# Nanobody variants against a Thermoprotei aldo/keto reductase

The target is an oxidoreductase of the aldo/keto reductase family from Thermoprotei.

Target sequence: MRLCDKEASPLGLGTWGMGGGFWSPDHSRDDVYVNAIRYAYERGIRVFDTAEMYGGGHTEELVGRALADVADDVIIISKVWPNHFHYDDLVRSAEASRRRLGVKSIDVYLLHWPSRDVPLQESIRALEDLVDRGVIRCMGVSNFDRQLLEEAMSLARRHEVVVDEVEYSVYNRWAERDLIPFARQAGVTIVAYSPLGRGSVSSDSRLARVGAKYGKTPVQVALNYLMRSSLPIPKASRKEHIDELLGAVGWSLSDEDYNYIRSL

Starting nanobody, numbered sequentially rather than by an antibody scheme: EVQLVESGGGVVQPGGSLRLSCAASGSGSSILAMYWYRQAAGIERELIATINRSGDTYYVDSVKGRFTISRDNSENTMYLQMNSLRAEDTGLYYCAAKKIGPDPVRDYWGQGTLVTVSS

The two are predicted to dock like this:
Amino acid sequence: MRLCDKEASPLGLGTWGMGGGFWSPDHSRDDVYVNAIRYAYERGIRVFDTAEMYGGGHTEELVGRALADVADDVIIISKVWPNHFHYDDLVRSAEASRRRLGVKSIDVYLLHWPSRDVPLQESIRALEDLVDRGVIRCMGVSNFDRQLLEEAMSLARRHEVVVDEVEYSVYNRWAERDLIPFARQAGVTIVAYSPLGRGSVSSDSRLARVGAKYGKTPVQVALNYLMRSSLPIPKASRKEHIDELLGAVGWSLSDEDYNYIRSL
Amino acid sequence: EVQLVESGGGVVQPGGSLRLSCAASGSGSSILAMYWYRQAAGIERELIATINRSGDTYYVDSVKGRFTISRDNSENTMYLQMNSLRAEDTGLYYCAAKKIGPDPVRDYWGQGTLVTVSS
């Protein structure tokens, strides 16, 4: 699968919670998270999702540390928070994220949420200038519905919107109604955050019954379902959990089983 | 494939009005947005107005309040009503369209129509 002129793995790794929380760094477990990110890369993950807000930028530092020698081989997604959506703030935030990541260019840079306060045209102009300057390679959005995605695309004149990152799981399929069909037609990649919801997937007997047909866990079934129309970015910080995530790759639900899951 | 044909250009005195038209033919039903650009002599082509499928409009400051873009989706025709024309509005006016889809050719251009505002 191609994303931003690089080869993407069908599954990515989300990094929320690594290195701190909402604008708040926590350095106490850095080696654990660097090792987890590196292990995910070694197991074949090529898409890594972070944001300036995560740990107040510290999460970006951990991603950069883990992937320093393989930056050309991966796709790093980062994001700017809405308080920085005015042109000058957006440019400064992108440069700061690039420095924390230790990369020549951020592969994909997203508007983290829609803004009520900053006109979208101003933020899109800043993103396009960042692409022209080589600070970022590709631009995208997050938490945009179909109408907002269309608006962003109409405003983008020099470069394309390549990603819309949204909440998407077996239990929250709102994006299937109109966003996913539109994005497919438009050539926009849907990145699915919180793809396993709150963890109740692992105990879902309906998913377990489907999984038994393939020798797969409920987690692996849920991710395989989502991978048909999106790039899921589940979180994991332990090797055995990363290994379980990777078991979602390399096989396909039958159309019958896919449709069954979609009906739940 | 979309083909765009502009019309309505001409010579007008300062303070006058013109209405430009852009007819889209071919696979016009997949058009996401349409645009007006203008190019004055010795200057790069500039975007001046946008209208998307939902009818939302955007204008650059230099034309805001004087120019109005509109679209007739049933006939795939876009219009630019230009009022209170000034000498600096003189230039070649291009219609452009953006198509929905992963097709590498997404932007389509007309040949342009000349507007001259002579004092």

All structures and outcomes here are computed, not measured, and real binding may differ.

## P104T

The first variant replaces P104 in the nanobody's CDR3, which has no consistent contact with the target, with threonine. It scores above the starting design and becomes the incumbent.

Binder residues T104 and D103 now both form backbone-to-backbone hydrogen bonds with target Q185. In exchange, binder G101 and R106 lose their bonds to the backbone of target Q185 and A186, respectively. Proline lacks an amide hydrogen and restricts the chain, so removing it probably lets the loop pair differently with the end of this target helix.

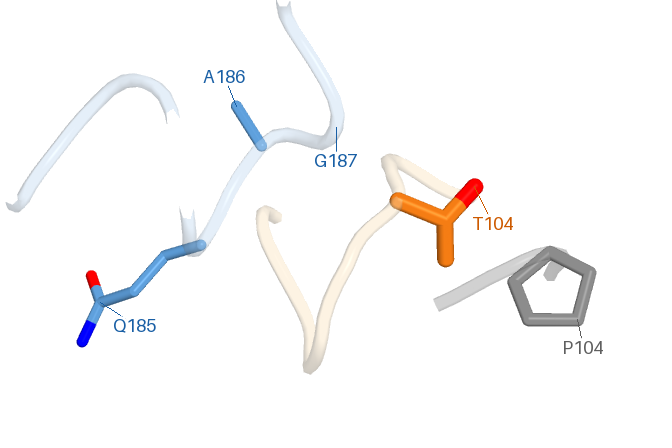
P104T near target Q185, A186 and G187, with the old binder laid onto the new pose, the old side chain gray, the new one orange and target residues blue. These views use one predicted model apiece and draw its polar contacts as dashes; the discussion ignores those that don't recur across predictions.

## I100F/D103G

In CDR3, I100 rests against target F182, Q185 and A186, while D103 bonds through its backbone to target Q185. With phenylalanine and glycine in their places, the predicted effect is strongly negative.

The variant cannot be placed reliably on the target. An aromatic ring may be too bulky for the isoleucine's site, but this pair alone does not show which mutation is responsible.

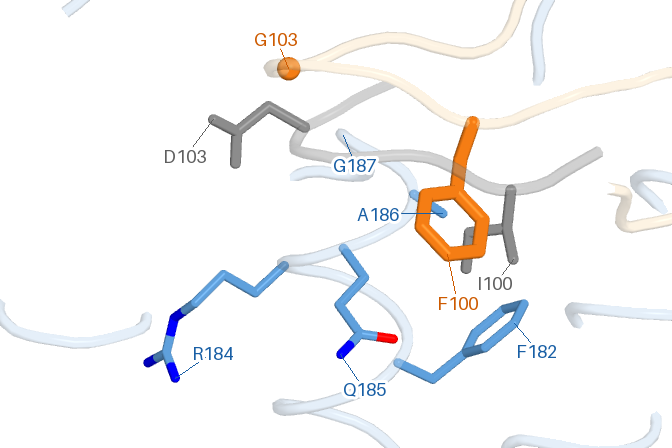
I100F/D103G with target F182, R184, Q185, A186 and G187.

## Y35L

Y35 in CDR1 hydrogen-bonds to the backbone of target S154 and lies against target R157. The leucine variant is predicted to bind much more weakly than the incumbent.

No dependable complex emerges. Leucine has neither a hydroxyl for the backbone bond nor a flat ring to set against arginine, and either loss could contribute.

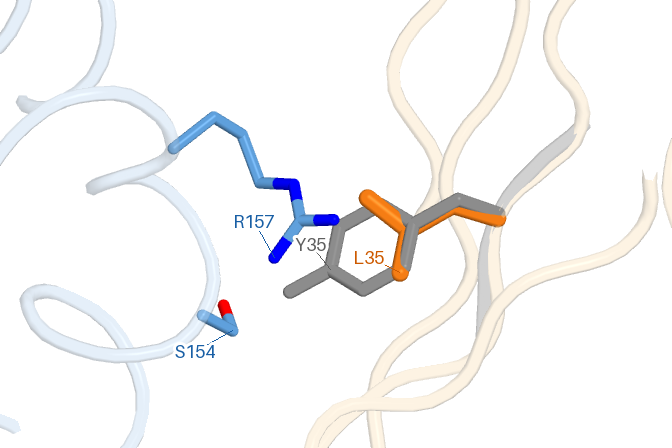
Y35L laid onto the earlier design's pose, beside target S154 and R157.

## I100L/G101S

This variant swaps binder I100, which contacts target F182, Q185 and A186, for its isomer leucine. It also puts serine at binder G101, which only grazes target Q185. It scores far below the incumbent.

L100 meets the same target residues and S101 stays marginal, but binder K98 loses its hydrogen bond to the backbone of target M153. These modest changes do not fully explain so large a drop. Altered branching or the loss of glycine's flexibility may shift the loop.

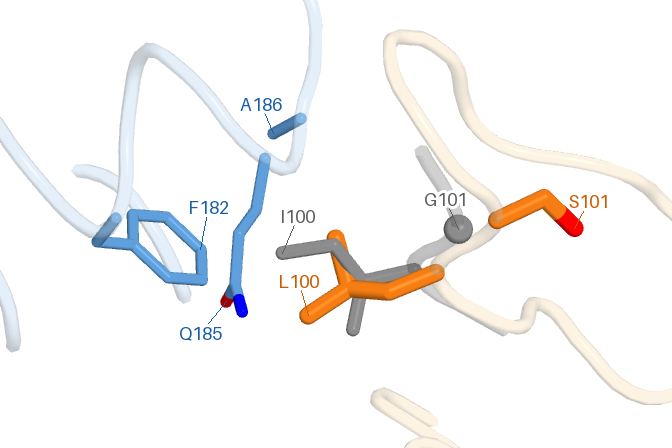
I100L/G101S next to target F182, Q185 and A186.

## A33L/D107E

A33 in CDR1 sits against target S154, and D107 in CDR3 forms a salt bridge with target R157. Lengthening both side chains has a large negative predicted effect.

The binding geometry becomes uncertain. Glutamate keeps the negative charge, so size or reach is the likelier problem, at either position or both.

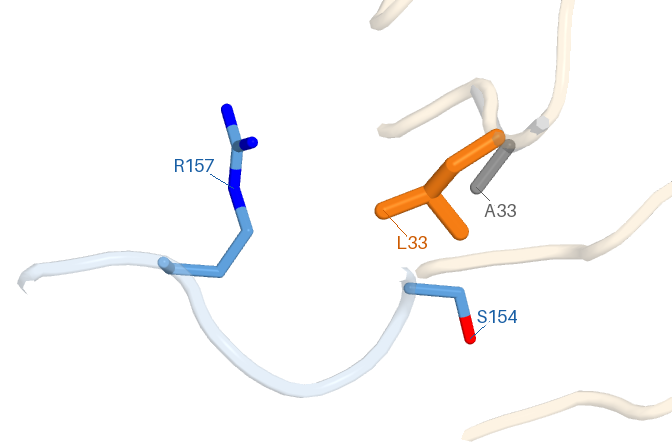
The A33L mutation of this pair, laid onto the earlier design's pose, with target S154 and R157.

## T104G

Glycine replaces binder T104, whose backbone bonds to that of target Q185. The variant scores below the incumbent, so threonine stays.

G104 only brushes target Q185 and A186, and binder D103 also loses its bond to Q185. Removing proline thus seems insufficient by itself. Glycine has an amide hydrogen, but it may leave this position too mobile to hold the pairing.

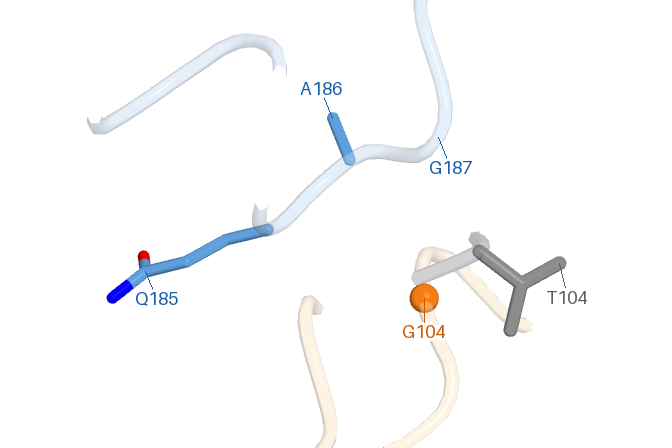
T104G alongside target Q185, A186 and G187.

## Y35F/K98R

Binder Y35 bonds to the backbone of target S154 and leans on target R157. K98 in CDR3 bonds to the backbone of target M153 and A156, close to the like charge of R157. With phenylalanine and arginine substituted, the nanobody is predicted to bind far more weakly.

The prediction settles on no trustworthy arrangement. Phenylalanine lacks the bonding hydroxyl, and arginine's broad tip may fit poorly where lysine's compact amine meets backbone carbonyls. The two effects cannot be separated here.

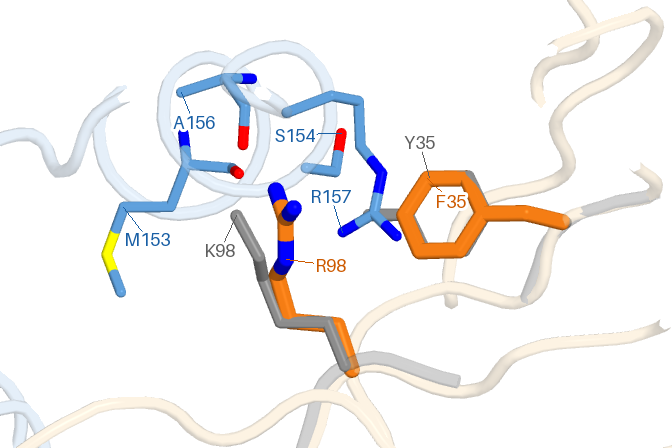
Y35F/K98R laid onto the earlier design's pose, with target M153, S154, A156 and R157.

## A33L

Here binder A33, in contact with target S154, becomes leucine while binder D107 is left alone. This variant scores far below the incumbent.

Its position on the target is unresolved. Leucine alone is enough for a large loss, probably because there is little room beside the target helix. The effect of D107E in the earlier pair remains unknown.

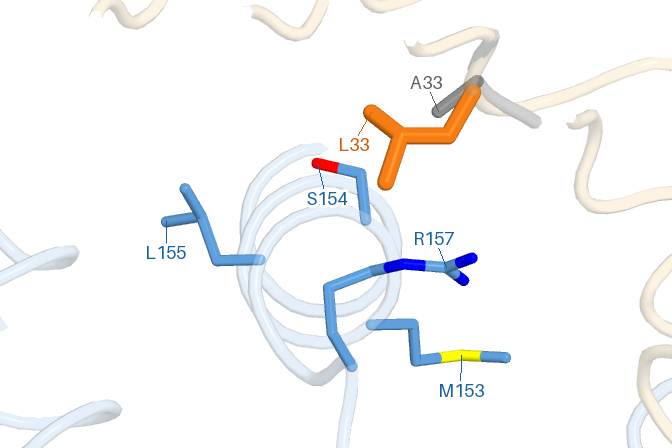
A33L laid onto the earlier design's pose, near target M153, S154, L155 and R157.

## I100Q/G101H

Glutamine replaces binder I100, which lies against target F182, Q185 and A186, and histidine replaces binder G101, at the fringe of Q185. The predicted effect is negative and large.

No contacts can be assigned with confidence. A polar amide may suit the largely nonpolar patch poorly, and histidine could crowd the loop, but neither mutation is isolated.

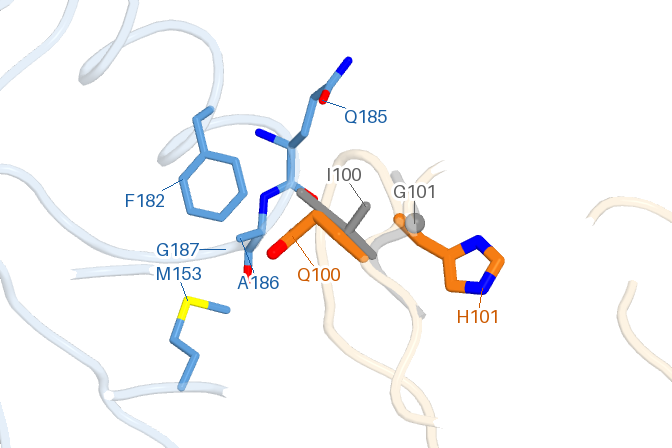
I100Q/G101H laid onto the earlier design's pose, with target M153, F182, Q185, A186 and G187.

## I100T

Binder I100 now changes alone, presenting threonine to target F182, Q185 and A186. The variant is predicted to bind much more weakly.

It has no well-defined placement on the target. Threonine branches at the same carbon as isoleucine but is smaller and polar, which suggests that the site needs nonpolar bulk and that branching alone is not enough.

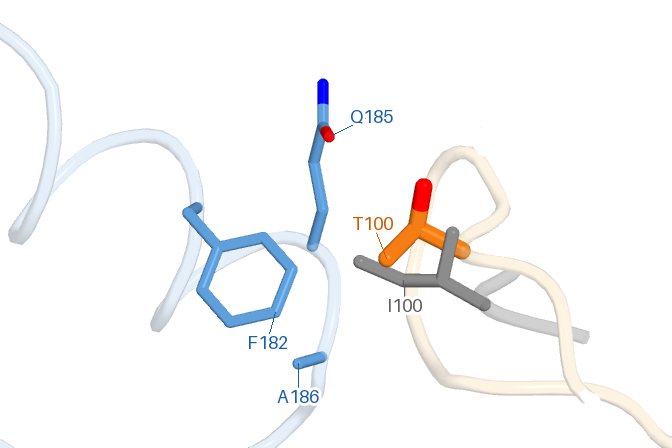
I100T with target F182, Q185 and A186.

## A33S/T104G

Serine adds a hydroxyl to binder A33, next to target S154, while glycine replaces binder T104, a backbone partner of target Q185. Together they score far below the incumbent.

The modelled complex is too uncertain to interpret. T104G alone costs less, so serine appears to add to the loss, at least in this combination. Even a hydroxyl may be hard to accommodate at such a close contact.

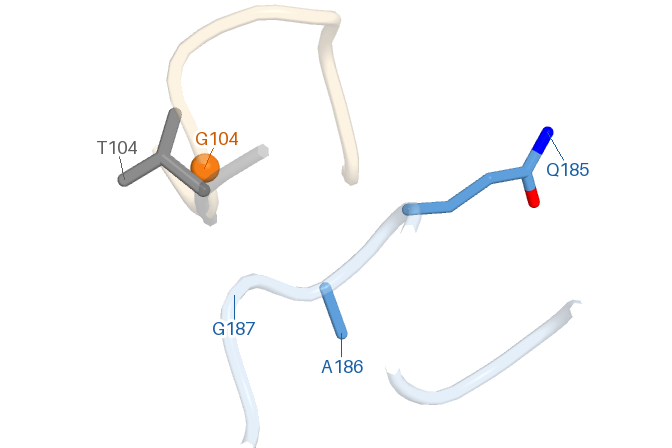
The T104G mutation of this pair, with target Q185, A186 and G187.

## S54M/I100V

S54 in CDR2 makes only glancing contact with target Q147, whereas binder I100 nestles against target F182, Q185 and A186. Changing them to methionine and valine has a strongly negative predicted effect.

No reliable binding mode is found. Valine may underfill the isoleucine's site, consistent with the other variants at this position, although a cost from methionine cannot be excluded.

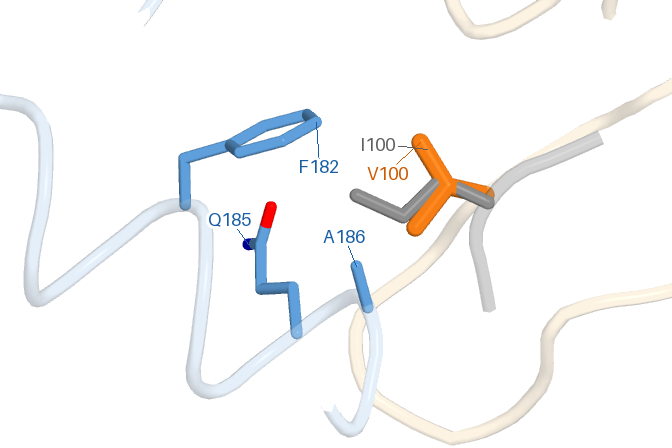
The I100V mutation of this pair, laid onto the earlier design's pose, with target F182, Q185 and A186.

## D103G

Binder D103, bonded backbone to backbone with target Q185, becomes glycine with no accompanying mutation. The variant scores above the incumbent and replaces it, carrying P104T forward.

G103 keeps the same bond, so the contacts do not explain the gain. Glycine may adopt the local turn more easily. The result also points to I100F as the likely source of the loss in I100F/D103G.

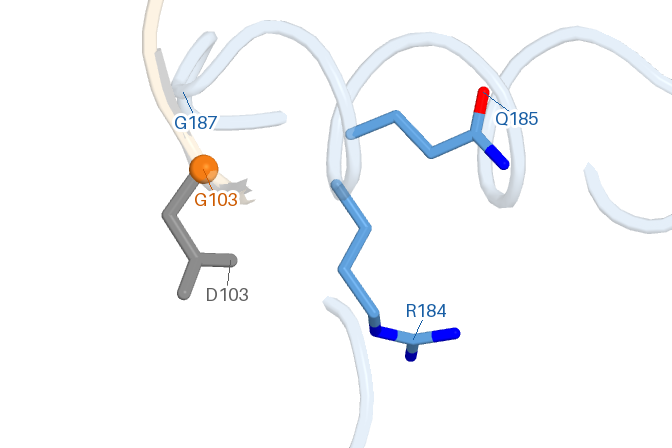
D103G beside target R184, Q185 and G187.

## N52T/D56V

In CDR2, N52 lightly touches target E151 and S154, and D56 holds its negative charge near that of target E151. With threonine and valine in their places, the nanobody is predicted to bind more tightly, and both mutations are kept.

T52 remains peripheral, while V56 settles against the target glutamate. Trading charge repulsion for a packing contact is a plausible explanation, though neither mutation is tested alone.

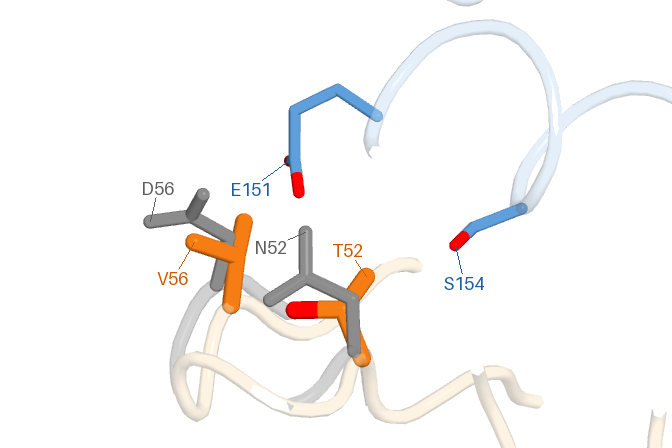
N52T/D56V with target E151 and S154.

## N52T/D56V/D103G/P104T

The best design overall combines these four mutations. It scores far above the starting nanobody, and its interface is predicted with confidence.

Final sequence: EVQLVESGGGVVQPGGSLRLSCAASGSGSSILAMYWYRQAAGIERELIATITRSGVTYYVDSVKGRFTISRDNSENTMYLQMNSLRAEDTGLYYCAAKKIGPGTVRDYWGQGTLVTVSS

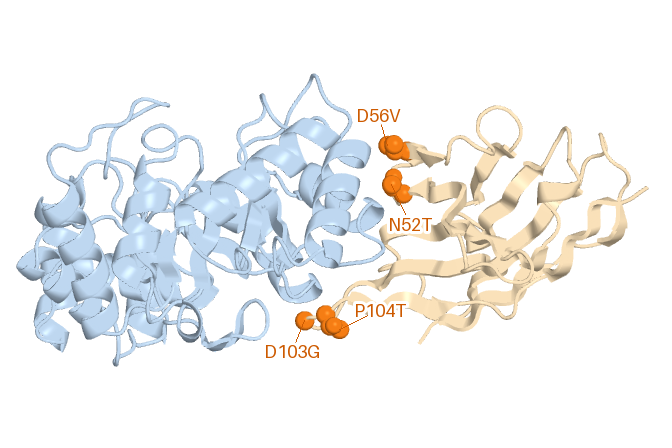
The whole final complex, with the target pale blue, the binder pale orange and the side chains that differ from the start as orange spheres.

## What the predictions favor

Along the target stretch from E150 to E160, the predictions favor a small alanine at binder position 33, with binder Y35 and K98 hydrogen-bonding to the target backbone. The modelled interface also has salt bridges from binder R53, K98 and D107 to target E150, E160 and R157, respectively, though their separate value is untested. Binder L32, Y37 and Y58 add contacts but are never varied. Beside target E151, neutral V56 together with T52 is preferred on the binder over the original aspartate and asparagine.

At target F182 to A186, the predictions favor isoleucine at binder position 100, and every variant replacing it scores far lower. Binder G103 and T104 suit the backbone pairing with target Q185.

The binder choices to avoid are extra bulk at 33, leucine at 35, the Y35F/K98R pair, a polar or differently shaped residue at 100, proline or glycine at 104, and probably a negative charge at 56.